# Editing a minibinder against arsenate reductase

The starting design is a 78-residue helical minibinder that sets its second helix against arsenate reductase from Flavobacterium. All structures and outcomes here are computed predictions, not measurements.

Target: MEFLYLSTCSTCKRIMQLLPKHKDLNFRDVKVNPLSLEEVRQLAALSGSFTALINKRSQQFKISGISSKDLTEAQSEQLLVTHYSYLARPILVIDSHIYIGNSSSTVAAMVNKLT

Starting binder: NRRARRILRRMRGKSEAEIIEFMDDRDVEFREISEYALERIKDEEPKERFREKLAKIDDDDDMYKLFFEIYRQYMAEQ

Folding the sequences together gives this model.
């Protein structure tokens, strides 16, 4: 089971401190250890789409010129291996479940799943 | 806004590409830093022009471009 985050992101670090301790939970800084294409595809299989993994609020995405309405699965797949900033954060992967983002409901689900 | 002040100081010497990455690493919005920098511009004529542009802007791509216009004026006064 793995928690994907960015060590420079204060929101990610705050959420990490809320998580119950779990001996099998690994923390991965996606800037230091970027996802491979295969890993991106594995996440998309869990989320149901590559686009669900895109951080549409990133400055990299805003500058790309791609409208969020026009974003295709093929484009999303390509962006996710281009730069770590395109990946939504944090992400918790446990068994066959994936939790994406920092909303209060998502964070509560993460905490509950690890309890 | 102590965070915006610290961010502006840490931008010194960075290229535009480096600033974009720096902002993304910290989840910082260009609008937030633009608003802070604008308030500290001393030359009233560009300050009023920037204020009007900032109030009308709705496109994130235009916001990124306006930030660097404001930032260049701000840095020229430092």
């Amino acid at each position: 089971m793995e928690f994907l985050y960015l060590s420079t992101c204060s929101t990610c670090k705050r959420i990490m401190q809320l998580l119950p301790k779990h001996k099998d939970l690994n923390f991965r800084d996606v800037k230091v250890n970027p996802l491979s294409l295969e890993e991106v595809r594995q996440l998309a299989a869990l989320s149901g789409s590559f686009t669900a993994l895109i951080n549409k609020r990133s400055q990299q995405f805003k500058i790309s010129g791609i409208s969020s309405k026009d974003l295709t699965e093929a484009q999303s797949e390509q962006l996710l291996v281009t730069h770590y900033s395109y990946l939504a954060r944090p992400i918790l992967v446990i068994d066959s479940h994936i939790y994406i983002g920092n909303s209060s409901s998502t964070v509560a689900a993460m905490v509950n799943k690890l309890t | 806004n102590r965070r915006a002040r610290r961010i502006l100081r840490r931008m010194r010497g960075k290229s535009e590409a480096e600033i974009i990455e720096f902002m993304d690493d910290r989840d910082v919005e260009f609008r937030e830093i633009s608003e802070y920098a604008l308030e500290r511009i001393k030359d009233e004529e560009p300050k009023e022009r920037f204020r009007e542009k900032l109030a009308k802007i709705d496109d994130d791509d235009d916001m990124y471009k306006l930030f660097f216009e404001i930032y260049r004026q701000y840095m020229a006064e430092q």

On binder helix 2, Ile20 rests against target Gln59 and Ile63, while Glu21, Asp24 and Asp25 make hydrogen bonds. In the following loop, Asp27 and Glu29 pair with positive target side chains. Binder Phe30 in helix 3, and Asp60 and Tyr64 in helix 5, complete the interface.

Each step edits the reference, the best binder so far, beginning with this one.

## Glu25 and Met29

Would glutamate in place of Asp25 and methionine in place of Glu29 beat the reference?

Probably not; predicted binding falls short. Asp25 hydrogen-bonds to target Thr8 and Tyr84 and pairs with target Lys31, while Glu29 pairs with target Arg57 and Lys62. The variant cannot be placed reliably, so the cause is unclear.

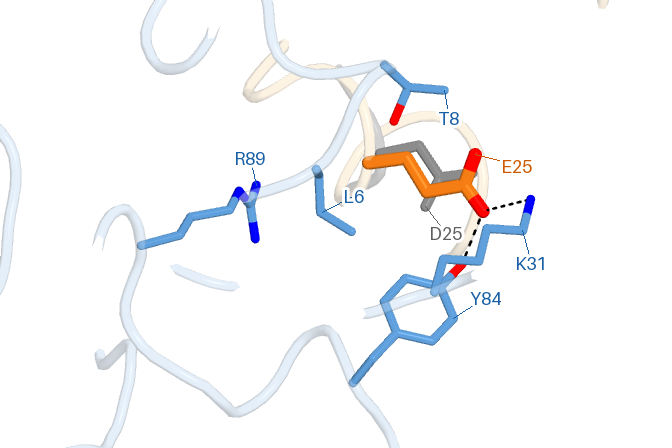
Glutamate in place of Asp25 near target Thr8, Lys31 and Tyr84, with the old side chain gray, the new orange and target residues blue. Dashes in these pictures mark polar contacts in a single prediction; a bond that most other predictions lack is treated as absent in the text.

## Gln24 and Leu64

Do glutamine in place of Asp24 and leucine in place of Tyr64 improve binding?

No, a large regression is predicted, with no dependable pose. Tyr64 lies against target Ile63. Asp24 hydrogen-bonds to the backbone of target Gln59 and Gln60, a close fit that longer, neutral glutamine may spoil.

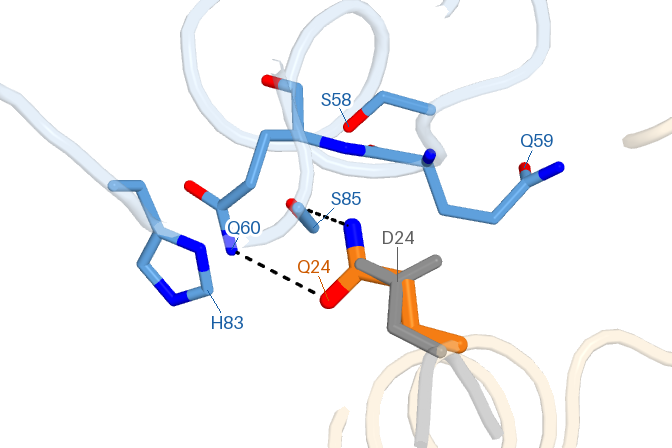
Glutamine in place of Asp24, near target Ser58, Gln59 and Gln60.

## His24 and Tyr30

Is binding worse with histidine in place of Asp24 and tyrosine in place of Phe30?

Yes, far worse in the prediction, and the placement is uncertain. Histidine probably cannot mimic aspartate against the target backbone, though the hydroxyl added where Phe30 meets target Gln59 could also matter.

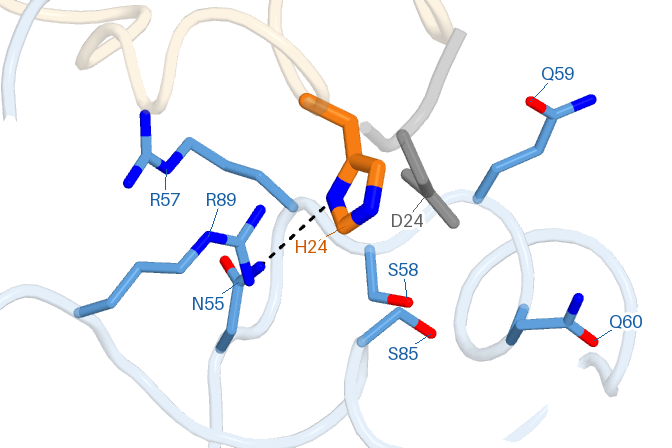
Histidine in place of Asp24, near target Gln59, Gln60 and Arg89.

## Tyr24 and Gly25

What follows from tyrosine in place of Asp24 and glycine in place of Asp25?

Greatly reduced predicted binding, without a settled pose. Tyrosine may crowd the target backbone, while glycine removes the charge facing target Lys31 and may loosen helix 2.

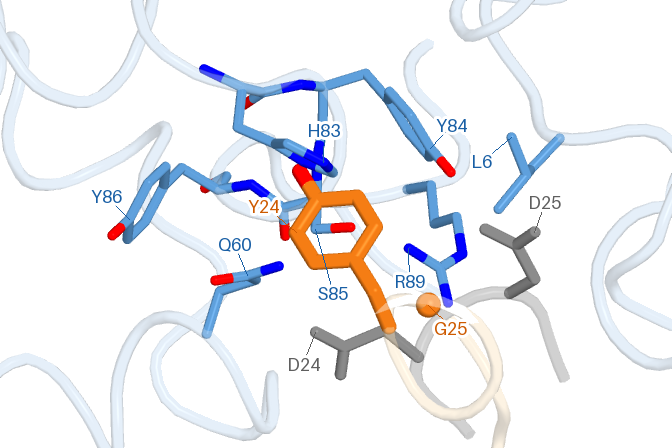
Tyrosine and glycine in place of Asp24 and Asp25, laid onto the reference pose near target Gln60 and Tyr84.

## His29 and Met64

Would histidine in place of Glu29 and methionine in place of Tyr64 strengthen binding?

No, it is expected to weaken. The edits replace an acid facing target Arg57 and Lys62 and a ring touching target Ile63. With no trustworthy pose, neither can be singled out.

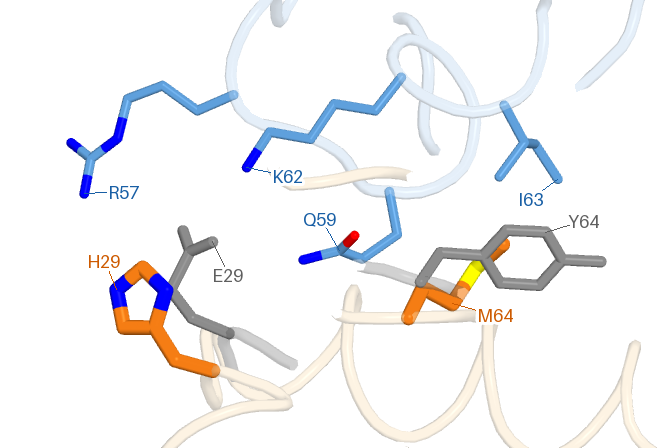
Histidine and methionine in place of Glu29 and Tyr64, near target Arg57, Lys62 and Ile63.

## Gln17 and Glu27

Would glutamine in place of Ala17 and glutamate in place of Asp27 outdo the reference?

Most likely, yes; predicted binding improves, and both edits carry forward. Ala17, on helix 2, has no lasting contact, whereas glutamine hydrogen-bonds to target Gln60. Position 27 trades its salt bridge with target Arg89 for a hydrogen bond to target Thr11. Longer reach may help at either site.

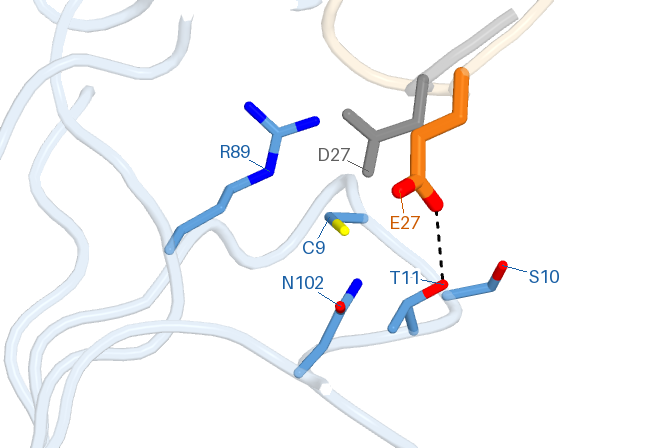
Glutamate in place of Asp27, near target Thr11 and Arg89.

## Gln27 and Phe64

Are glutamine in place of Glu27 and phenylalanine in place of Tyr64 an improvement?

No, modelled binding regresses. Phe64 still meets target Ile63, but Gln27 only grazes target Thr11 and Arg89. The lost hydrogen bond to that threonine suggests a carboxylate is the better acceptor here.

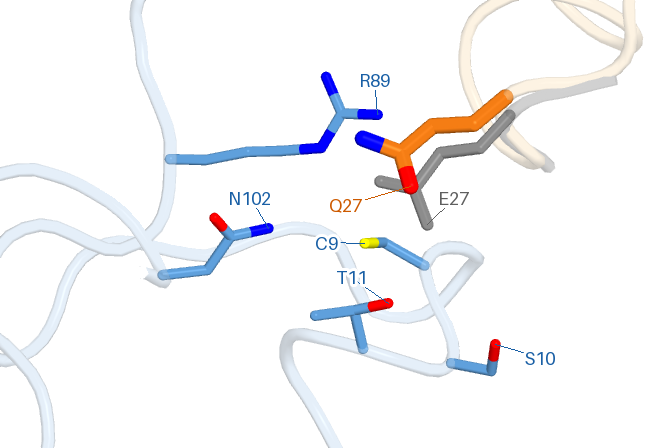
Glutamine in place of Glu27, near target Thr11 and Arg89.

## Asp21 and Asn24

Is binding worse with aspartate in place of Glu21 and asparagine in place of Asp24?

Yes, it is predicted to be worse. Asp21 keeps the hydrogen bond to target His83. Asn24 still holds the backbone of target Gln59, but loses the bond to target Gln60 and the packing against target Ser58 and Gln59. Matching aspartate's size may not be enough.

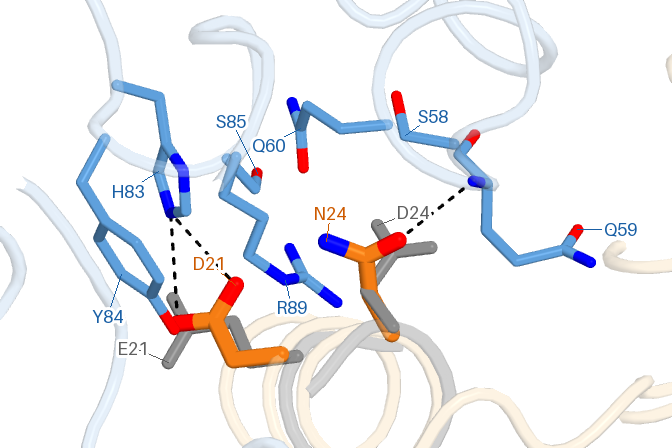
Aspartate and asparagine in place of Glu21 and Asp24, near target Gln59, Gln60 and His83.

## Gln24 and Phe64

What comes of glutamine in place of Asp24 and phenylalanine in place of Tyr64?

Sharply reduced computed binding, with no reliable placement. Gln24 has now fared badly alongside different edits, pointing to Asp24's hold on the target backbone as the likely loss.

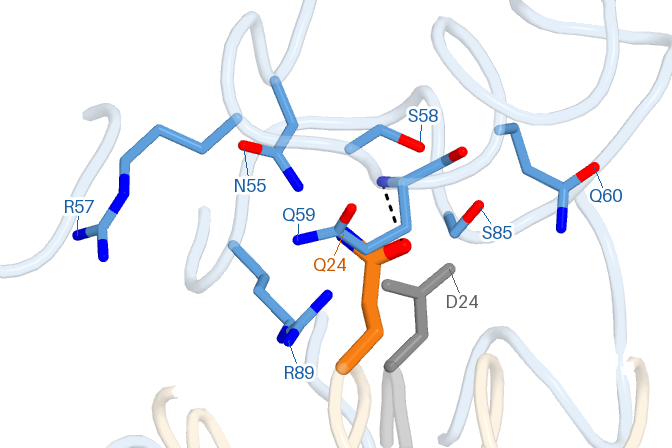
Glutamine in place of Asp24, near target Gln59, Gln60 and Arg89.

## Arg20 and Phe25

Would arginine in place of Ile20 and phenylalanine in place of Asp25 tighten binding?

No, it is predicted to weaken greatly, leaving the pose unresolved. Both edits plausibly mismatch their surroundings: arginine brings charge toward nonpolar target Ile63, and phenylalanine cannot keep the side-chain bonds to target Thr8, Lys31 and Tyr84.

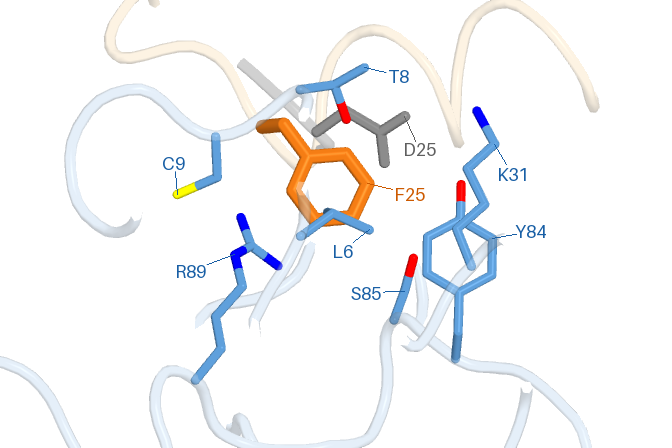
Phenylalanine in place of Asp25, laid onto the reference pose near target Thr8, Lys31 and Tyr84.

## Leu16 and Ser29

Would leucine in place of Glu16 and serine in place of Glu29 beat the reference?

Most likely, yes; predicted binding is better, and both edits stay. Position 16, on helix 2, has no stable contact either way. Ser29 gives up the salt bridge to target Lys62 and the hydrogen bond to target Gln59. These contacts do not explain the gain, but the helix may sit better: Gln17 now bonds to target His83, and Ile20 also meets target Gln59 and Gln60.

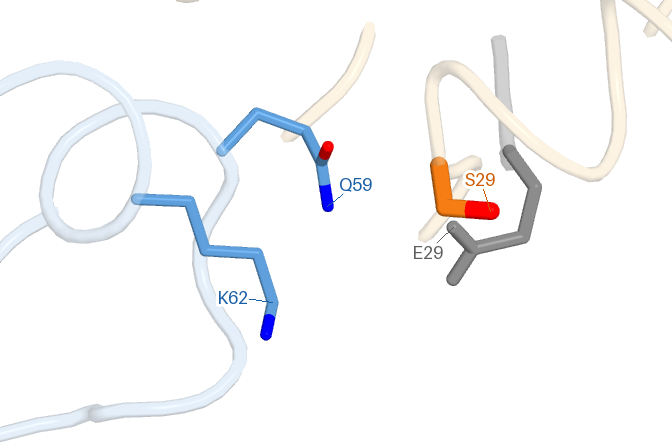
Serine in place of Glu29, near target Gln59 and Lys62.

## Val61 and Met64

Do valine in place of Asp61 and methionine in place of Tyr64 improve binding?

Yes, an improvement is predicted, and this becomes the reference. On helix 5, Asp61 merely brushes target Lys62, whereas Val61 joins Met64 against target Ile63. This nonpolar cover may outweigh the loss of binder Asp60's salt bridge to target Lys62.

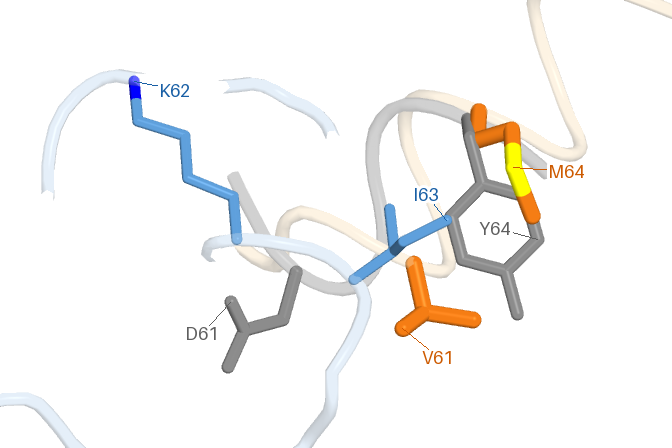
Valine and methionine in place of Asp61 and Tyr64, near target Lys62 and Ile63.

## Arg21 and Trp30

Is binding worse with arginine in place of Glu21 and tryptophan in place of Phe30?

Yes, far worse as modelled, with no convincing pose. Arginine reverses the charge beside target His83 and Tyr84, and tryptophan enlarges the ring against target Gln59. Either could upset the fit.

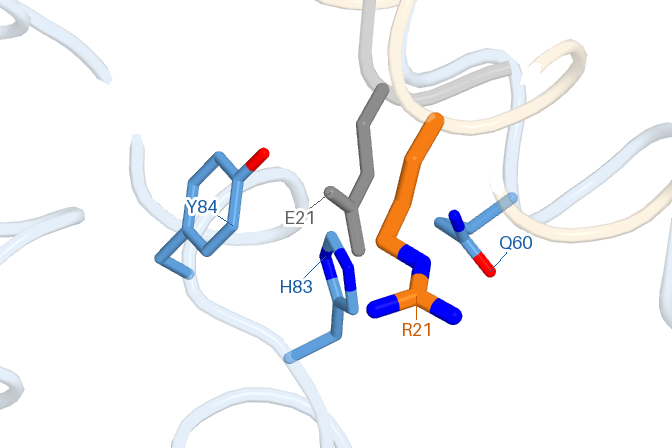
Arginine in place of Glu21, near target His83 and Tyr84.

## Leu20 and Arg21

What results from leucine in place of Ile20 and arginine in place of Glu21?

Much weaker predicted binding. Leu20 loses touch with target Gln60, and Arg21 keeps its bond to target His83 but leaves target Tyr84. Binder Gln17 and Asp25 also lose side-chain bonds, although Asp24 gains some. Arg21 is again a suspect, but is not tested alone.

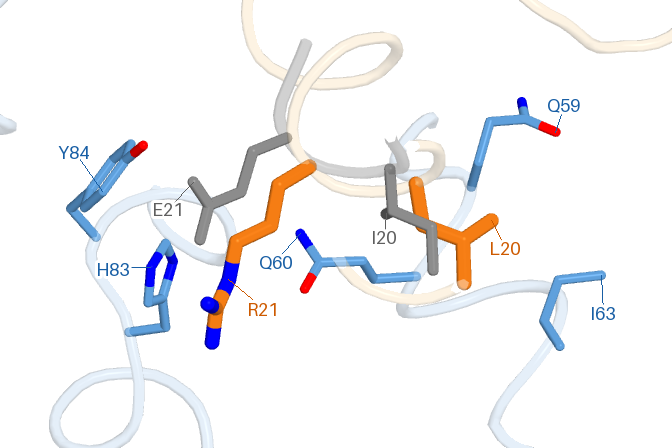
Leucine and arginine in place of Ile20 and Glu21, near target Ile63, His83 and Tyr84.

## Glu24 and Tyr30

Would glutamate in place of Asp24 and tyrosine in place of Phe30 strengthen binding?

No, a steep drop is expected, and the pose is doubtful. Glutamate keeps the charge, suggesting that length matters against the target backbone, though Tyr30 beside target Gln59 may share the blame.

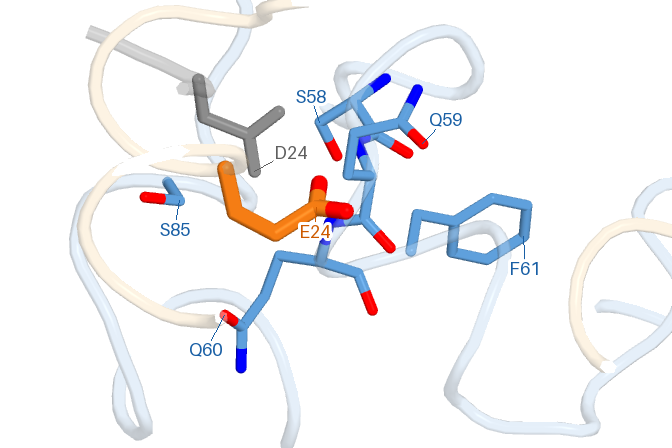
Glutamate in place of Asp24, laid onto the reference pose near target Ser58, Gln59 and Gln60.

## Thr20 and Asn26

Would threonine in place of Ile20 and asparagine in place of Arg26 surpass the reference?

Probably not; predicted binding falls far short. At the end of helix 2, position 26 loses only a glancing contact with target Thr8. Smaller, polar Thr20 no longer reaches target Ile63, and binder Gln17 and Glu21 lose their bonds to target His83, suggesting a shifted helix.

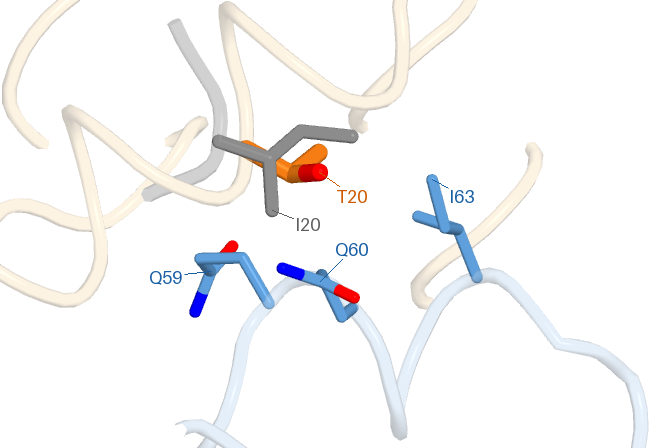
Threonine in place of Ile20, near target Gln59, Gln60 and Ile63.

## Ala11 and Leu23

Are alanine in place of Met11 and leucine in place of Met23 an improvement?

Yes, computed binding improves, and both edits are kept. Neither methionine contacts the target consistently, nor does Ala11 in helix 1. Leu23 settles against target Gln59 from helix 2, which may help, though its share is not isolated.

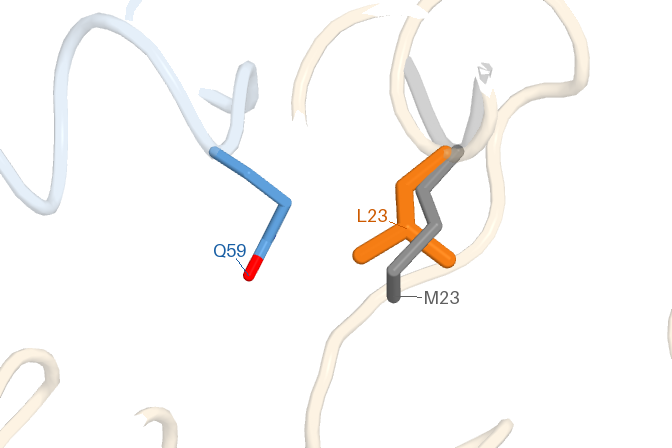
Leucine in place of Met23, near target Gln59.

## What does this target want from a binder?

The best design overall, predicted to bind far better than the start, carries Ala11, Leu16, Gln17, Leu23, Glu27, Ser29, Val61 and Met64.

Its sequence: NRRARRILRRARGKSLQEIIEFLDDREVSFREISEYALERIKDEEPKERFREKLAKIDDDVDMMKLFFEIYRQYMAEQ

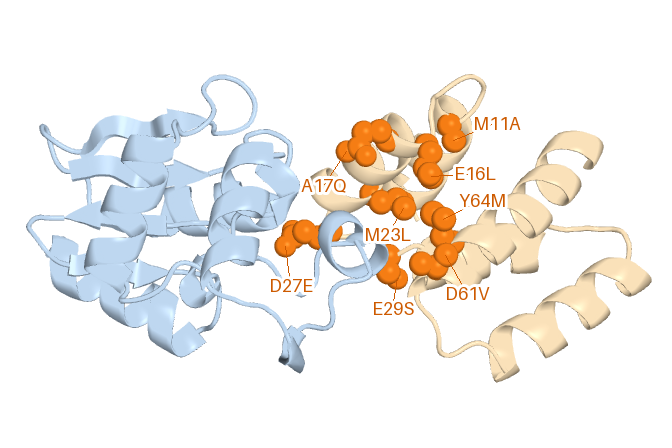
The final complex, with the target pale blue, the binder pale orange and side chains that differ from the start as orange spheres.

The predictions favor an acidic face on helix 2: short Asp24 against the backbone of target Gln59 and Gln60, Asp25 among target Thr8, Lys31 and Tyr84, and Glu21 beside target His83. At the edges they favor longer hydrogen-bonding side chains, with Gln17 reaching target Gln60 and His83, and Glu27 reaching target Thr11. Nonpolar Ile20, Leu23, Phe30, Val61 and Met64 cover the patch formed by target Gln59 and Ile63. A salt bridge from position 29 appears dispensable.

Because the edits come in pairs, these preferences are inferences. The predictions argue most consistently against replacing Asp24, and also against changing Asp25 or Ile20, making position 21 positive, neutralizing Glu27 or enlarging Phe30.